The surface that this nanobody covered on its target, an archaeal plasmid stabilization protein, combined a glycine-rich loop, an aromatic patch and a scattering of charged side chains on neighbouring strands and loops. Nothing here was measured: every structure and every effect is a prediction.

Target sequence: MSYEVLIAAEINEFLQNRSGKTRGIIKENLKKLEENPYPGGGPGDRERLPLKGEKRFRMHIGGTWTAFYSILEDEREIRISEILPIGEAHKKYGY

Starting nanobody: EVQLVESGGGVVQPGGSLRLSCVASRIISSDRYMAWYRQTPGNQRDWLATIGGDGDTYYADSVKGRFTVSRDNAKNTVYLQMNSLRPEDTALYYCRDLSKGYWGQGTLVTVSS

Structure prediction before any mutation:
């Protein structure tokens, strides 16, 4: 059972403004969520955020980027809500 | 390889209750996400509930308020408490280790008068 990864238009625009190498690395890593978006099953790059009431997660990408996402099981969708440099992610969300 | 074994299925009248258990053959780390699904013949498996390592729980709208997922990590067991059962809840119920993608073999629940 696999998931569809959905990227909002503004995030897709962000990706288009990256170098082809960077865009490729980010997309390759986001594709991993299609197979397994949940923490605890492999590399320690995925983690649930401590926000109450929402199933919201983050994925570290290459030590450089952090992608934030939600898992919608009824729809079998992963919705990417943000992609930030890891330092900015830490500042914004405190982890 | 981890095996998941569901139990607790049976025949119950509408409005009744059942508690399903899912026992893992090996210790499952407390950070694993575990879920319950159900399936009727000819249909895809429907997601019902998820429980995470911190005890966070999530439910499909169709079962919210009637079903409760819980876990006992010392026993490698996940439970599904099903209340106010309806005939449309009749299905084969599966446990799944979402973190690893493993499925159990299922336990049959029949709700009929």
């Amino acid at each position: 059972m696999s998931y569809e990864v959905l990227i909002a238009a503004e995030i897709n625009e962000f990706l288009q403004n990256r170098s082809g190498k960077t865009r490729g690395i980010i997309k390759e890593n986001l594709k991993k969520l299609e197979e397994n978006p949940y923490p605890g099953g492999g590399p320690g790059d995925r983690e649930r955020l401590p926000l109450k009431g929402e199933k919201r997660f983050r994925m570290h990408i290459g030590g450089t980027w952090t992608a934030f996402y939600s898992i919608l099981e009824d729809e079998r969708e992963i919705r990417i809500s943000e992609i930030l440099p890891i330092g900015e992610a830490h500042k914004k969300y405190g982890y | 390889e981890v095996q998941l074994v569901e139990s607790g299925g049976g025949v119950v009248q509408p409005g009744g209750s059942l508690r399903l258990s899912c026992v893992a053959s090996r210790i499952i780390s407390s950070d694993r996400y575990m879920a319950w699904y159900r399936q009727t013949p000819g249909n895809q498996r429907d997601w019902l509930a998820t429980i995470g390592g911190d005890g966070d729980t999530y439910y499909a709208d169709s079962v919210k308020g009637r079903f409760t997922v819980s876990r006992d990590n010392a026993k490698n067991t996940v439970y599904l408490q099903m209340n106010s059962l309806r005939p449309e809840d009749t299905a084969l119920y599966y446990c799944r280790d979402l973190s690893k993608g493993y499925w159990g073999q299922g336990t049959l629940v029949t709700v009929s008068s």

Residues are numbered sequentially along each chain, not by an antibody scheme. At the start, the binder's CDR1 lay against target Y38, P39 and F57, its CDR2 met target R48 and K55, and its CDR3 followed the target loop from N36 to G41. The binder's framework reached target E73 and D74.

## Design 1: L98Q/K100Q

The CDR3 mutations L98Q/K100Q were expected to help relative to the starting nanobody, and this design became the current lead. Binder Q98 rested against target Y38 as leucine had, while its amide added a hydrogen bond to target E73. Binder Q100 kept the lysine's hydrogen bond to the backbone of target G41 but lost the packing there. The new bond may explain the gain, although neither mutation was tested alone.

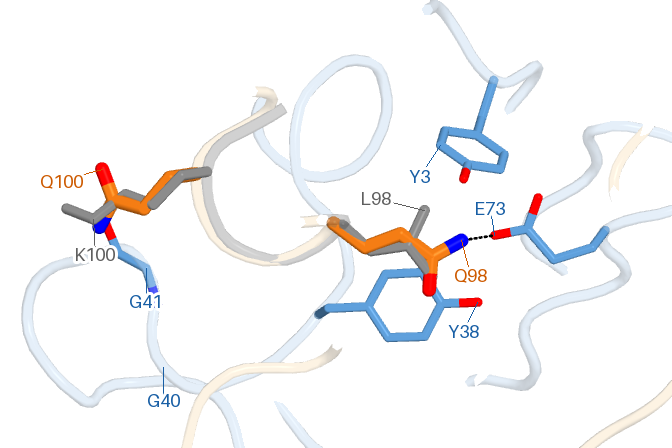
L98Q/K100Q near target Y38, G41 and E73, with old side chains in gray, new ones in orange and target residues in blue. Only one of the repeated predictions is pictured each time, with dashes for its possible hydrogen bonds; the discussion ignores those that don't recur across predictions.

## Design 2: D56N/R96K

Added to the current lead, D56N/R96K was expected to hurt badly. Binder D56 had formed a salt bridge with target R48, whereas binder R96 had only grazed target M1 and Y3. The mutant could not be placed reliably on the target. Neutral asparagine cannot preserve a salt bridge, but either mutation might have been responsible.

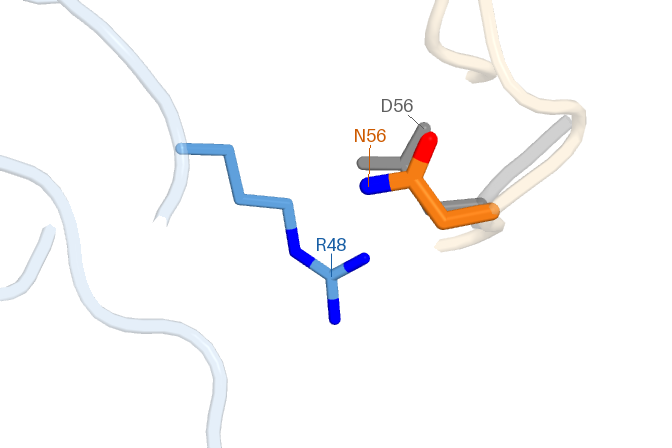
D56N beside target R48.

## Design 3: Y58Q

Y58Q, in CDR2, was expected to make little difference, so the current lead stayed. The binder's tyrosine had leaned on target K55, and glutamine instead formed a hydrogen bond to the backbone of target I71. The exchange of packing for a polar contact appeared roughly even.

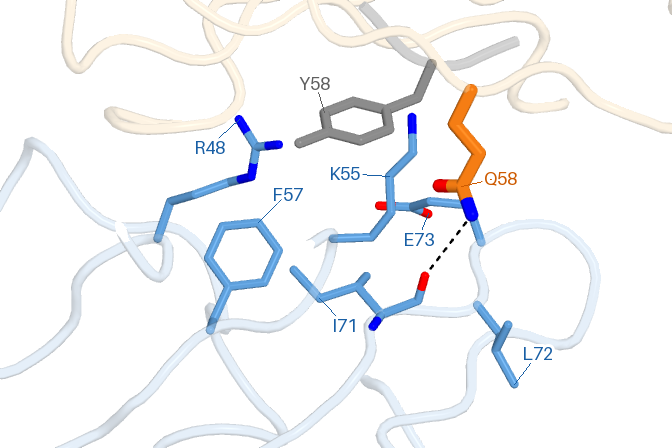
Y58Q among target K55, I71 and E73.

## Design 4: S99R

The CDR3 mutation S99R was expected to hurt severely. Binder S99 had nestled against target G40, hydrogen bonding through its backbone to target N36 and also bonding to the backbone of target P39. With arginine, no dependable complex emerged. Serine can make polar contacts very close to another chain, and a long, charged side chain probably did not fit here.

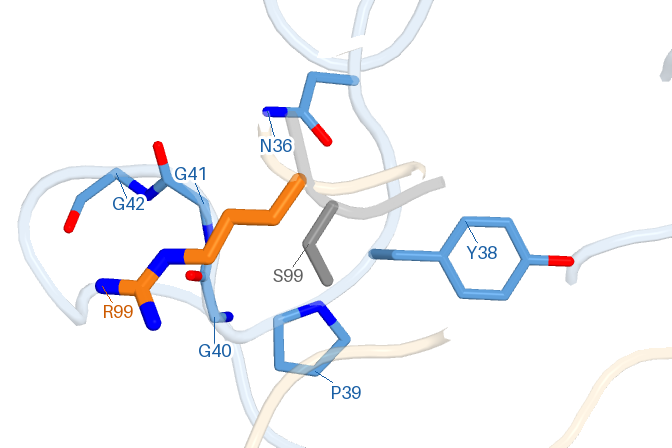
S99R laid onto the earlier design's pose, beside target N36, P39 and G40.

## Design 5: D56Y/T57W

Together, D56Y/T57W in CDR2 were expected to help, and both entered the current lead. Binder Y56 gave up the aspartate's salt bridge but still lay against target R48, and it now also reached target K55 and F57. An aromatic ring can cover the hydrocarbon stems of basic residues, which may have outweighed the lost charge pairing. Binder D54 also gained a backbone hydrogen bond to target R48. Binder W57, like the threonine before it, merely brushed target K55.

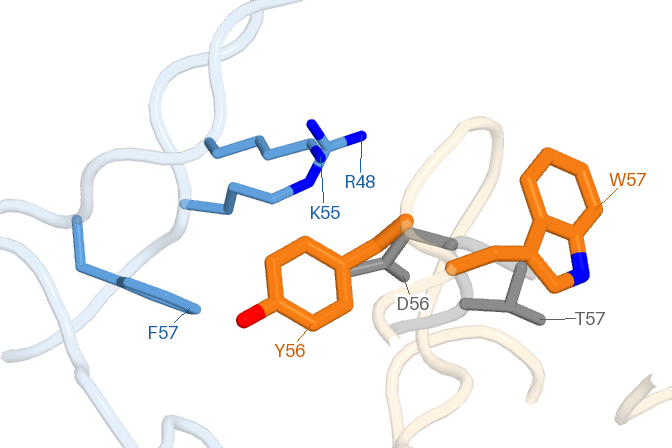
D56Y/T57W with target R48, K55 and F57.

## Design 6: Y33K

In CDR1, Y33K was expected to hurt greatly. Binder Y33 had sat against target Y38, P39 and F57, and the lysine variant had no convincing binding mode. A flexible chain ending in a charge was probably a poor substitute for a flat ring on this largely nonpolar patch.

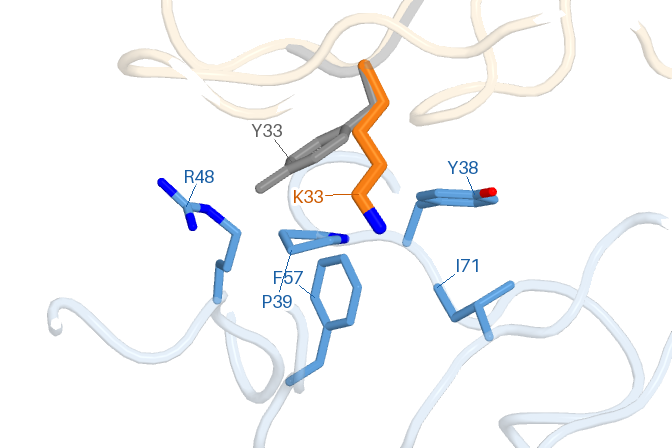
Y33K laid onto the earlier design's pose, facing target Y38, P39 and F57.

## Design 7: Y56N/Q98E

Y56N/Q98E was expected to hurt by a wide margin, and the binder's position became uncertain. In the current lead, binder Y56 covered target R48, K55 and F57, while binder Q98 touched target Y38 and hydrogen bonded to target E73. Asparagine removed the ring, and glutamate would have put a negative charge beside the target's acidic E73. Their separate costs remained unknown.

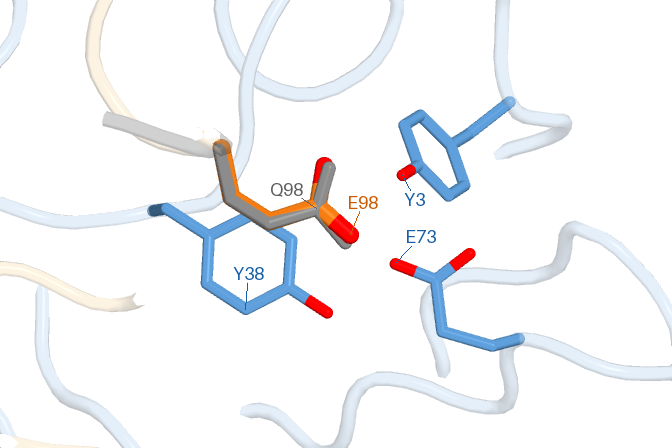
Q98E laid onto the earlier design's pose, near target Y3, Y38 and E73.

## Design 8: Y56T

The single mutation Y56T was expected to hurt. Binder T56 stayed in contact with target R48 and K55 and even hydrogen bonded to the arginine, but it no longer reached target F57. Binder D54 also lost its backbone hydrogen bond to target R48. The new polar contact apparently did not repay these losses.

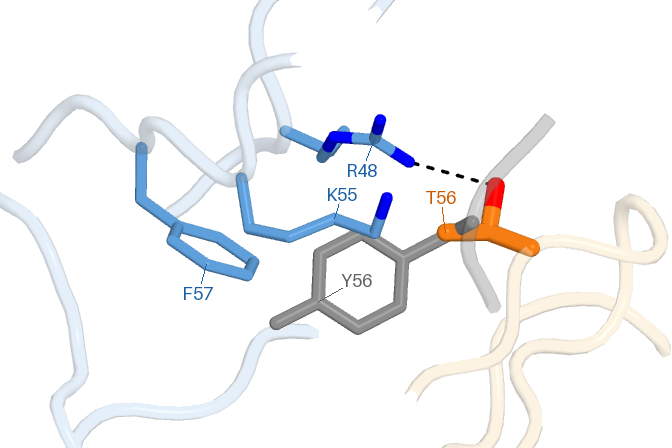
Y56T beside target R48, K55 and F57.

## Design 9: Y56D

Restoring the original aspartate through Y56D was expected to hurt. The salt bridge to target R48 returned, and binder Y58 gained a hydrogen bond to the same arginine. However, the ring's packing against target K55 and F57 disappeared, as did the backbone bond from binder D54 to target R48. Because binder W57 remained, this comparison isolated the advantage of tyrosine over a complementary charge.

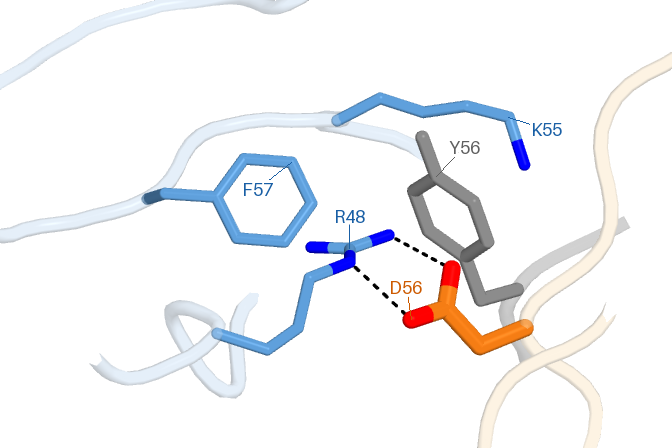
Y56D with target R48, K55 and F57.

## Design 10: S99K

S99K was expected to hurt sharply. The binder's serine had fitted closely against target N36, P39 and G40, whereas lysine left no trustworthy arrangement of the two proteins. As with arginine, the likely problem was length, positive charge or both.

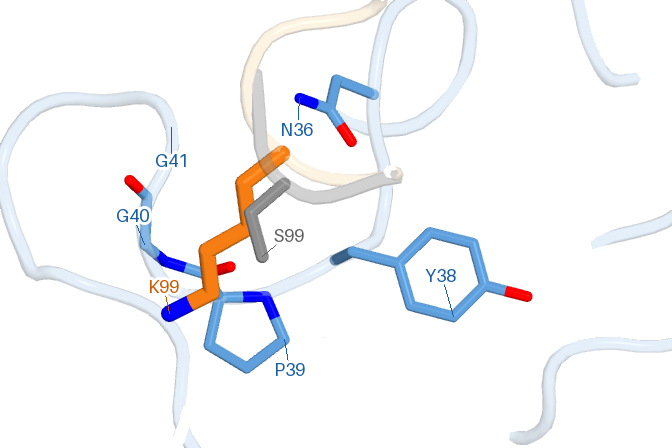
S99K laid onto the earlier design's pose, next to target N36, P39 and G40.

## Design 11: Y33M/R96M

The pair Y33M/R96M was expected to hurt heavily, and the complex could not be modelled with confidence. Binder R96 had no lasting target contact in the current lead, so the loss of binder Y33 from target Y38, P39 and F57 was the more obvious suspect. Methionine is hydrophobic but lacks a ring's broad face. An indirect effect of R96M on CDR3 also remained possible.

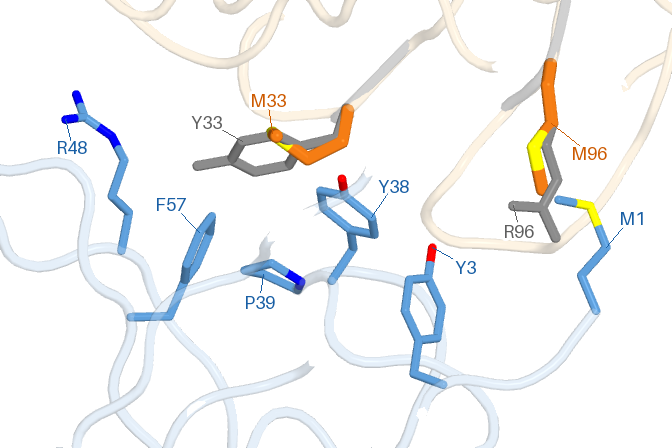
Y33M/R96M laid onto the earlier design's pose, with target M1, Y3, Y38, P39 and F57.

## Design 12: Y56Q

Placing glutamine in CDR2 through Y56Q was expected to hurt. Binder Q56 lay against target R48 and hydrogen bonded to it, but lacked the tyrosine's contacts with target K55 and F57. Binder D54 again lost its backbone bond to target R48. Alongside threonine and aspartate, this suggested that broad coverage mattered more here than a direct polar bond to the arginine.

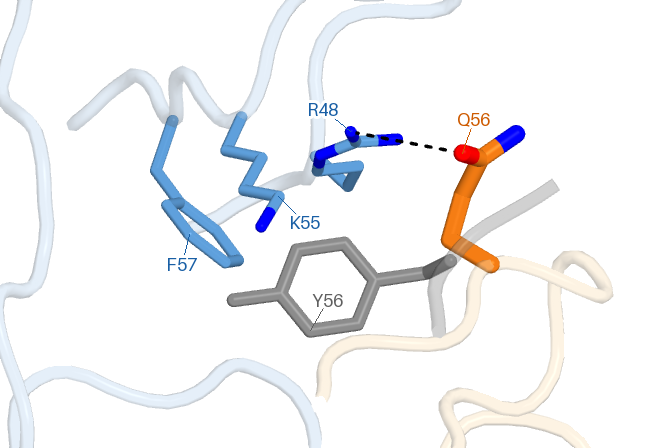
Y56Q near target R48, K55 and F57.

## Design 13: Y58Q

Tried again, now beside binder Y56 and W57, Y58Q was expected to help and joined the current lead. In this background, binder Y58 made only glancing contact with target K55 and I71, while glutamine hydrogen bonded to the backbones of target I71 and E73. Compared with design 3, there seemed to be less packing to lose and more bonding to gain. A neutral mutation can be worth revisiting once its neighbours change.

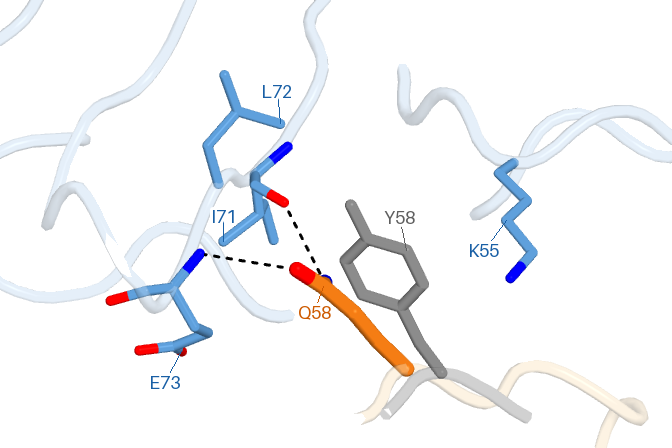
Y58Q beside target K55, I71, L72 and E73.

## Design 14: T50V

The CDR2 mutation T50V was expected to help, and the current lead took it on. Both the old and the new side chain rested against target Y38, so the contacts alone did not explain the gain. Valine has nearly the shape of threonine, with a methyl group replacing the hydroxyl, and may have offered the ring a better nonpolar partner.

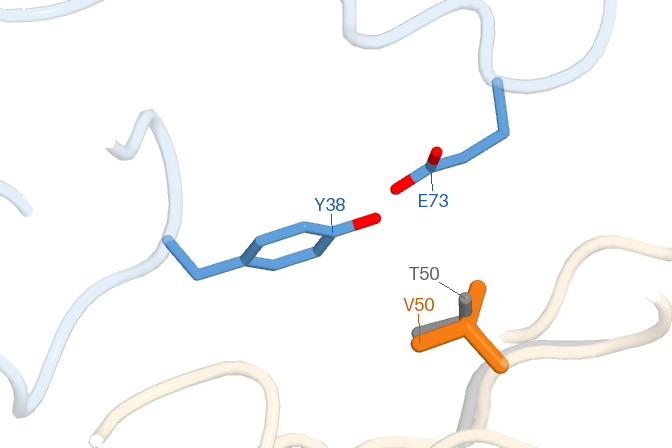
T50V with target Y38 and E73.

## Design 15: D31S/Y56D

D31S/Y56D was expected to hurt a great deal. In CDR1, binder D31 had skimmed target P39, and serine made no persistent contact. Binder D56 regained the salt bridge to target R48 but gave up target K55 and F57. The backbone hydrogen bond from binder W57 to target K55 vanished, as did the bonds from binder Q58 to target I71 and E73, although binder Q44 gained one to target R76. Removing the ring may have unsettled adjacent CDR2 residues, but D31S could also have contributed.

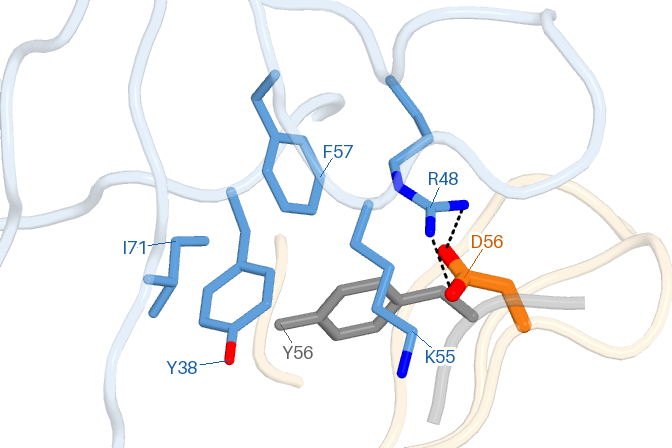
Y56D among target R48, K55, F57 and I71.

## Design 16: D31Y/Y33P

Changing CDR1 with D31Y/Y33P was expected to hurt drastically, and no credible bound structure resulted. Binder D31 had little contact with target P39 to lose, whereas proline stripped away the binder's aromatic cover over target Y38, P39 and F57. Proline also restricts the backbone. The result matched the other replacements of binder Y33, though the added bulk of D31Y might have mattered too.

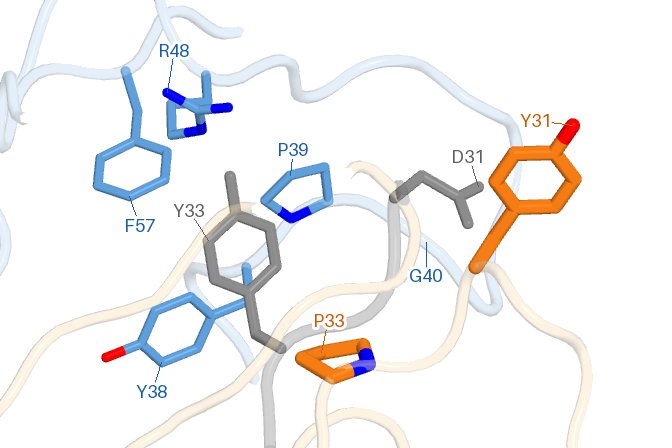
D31Y/Y33P laid onto the earlier design's pose, near target Y38, P39, G40 and F57.

## Design 17: W57T

The reversion W57T was expected neither to help nor to hurt appreciably, and the current lead kept its tryptophan. Binder W57 had hydrogen bonded through its backbone to target K55, while threonine held no consistent contact. A bond between the backbones of binder S99 and target G41 also disappeared. The contacts did not explain why these losses cost so little, but the result supported D56Y as the main source of the gain in design 5.

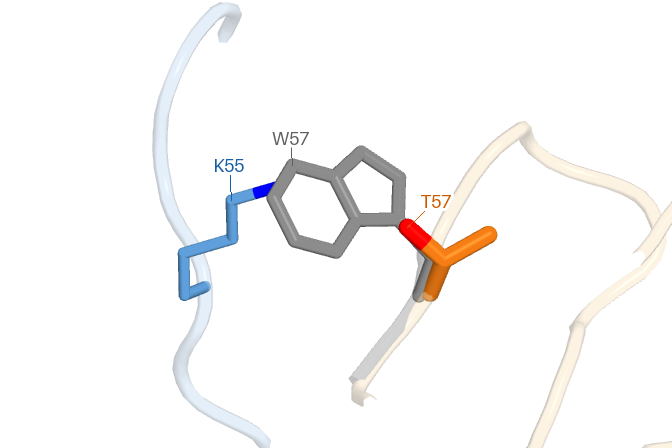
W57T beside target K55.

## What the predictions favored

Design 14 was the best overall. Its mutations, T50V/D56Y/T57W/Y58Q/L98Q/K100Q, were together expected to help greatly relative to the start.

Final nanobody: EVQLVESGGGVVQPGGSLRLSCVASRIISSDRYMAWYRQTPGNQRDWLAVIGGDGYWQYADSVKGRFTVSRDNAKNTVYLQMNSLRPEDTALYYCRDQSQGYWGQGTLVTVSS

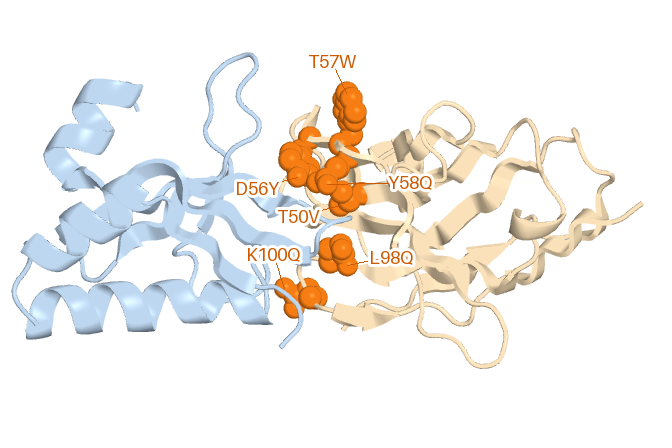
The whole final complex, with the target in pale blue, the binder in pale orange and side chains that differ from the start as orange spheres.

The predictions favored an aromatic centre, with binder Y33 against target Y38, P39 and F57 and binder Y56 across target R48, K55 and F57. They also preferred nonpolar valine to threonine at binder position 50, beside target Y38.

Polar contacts surrounded that centre. Binder D54 supplied a salt bridge to target R48, binder Q58 bonded to the backbones of target I71 and E73, and the small binder S99 fitted the glycine-rich loop. Binder Q98 and Q100, bonded to target E73 and G40 respectively, were favored as a pair. Binder position 57 tolerated either tryptophan or threonine.

The predictions argued against removing the ring at binder position 33, trading binder Y56 for a smaller polar or acidic residue, and putting a long basic side chain at binder position 99. Less certainly, they also discouraged an acid at binder position 98, next to target E73.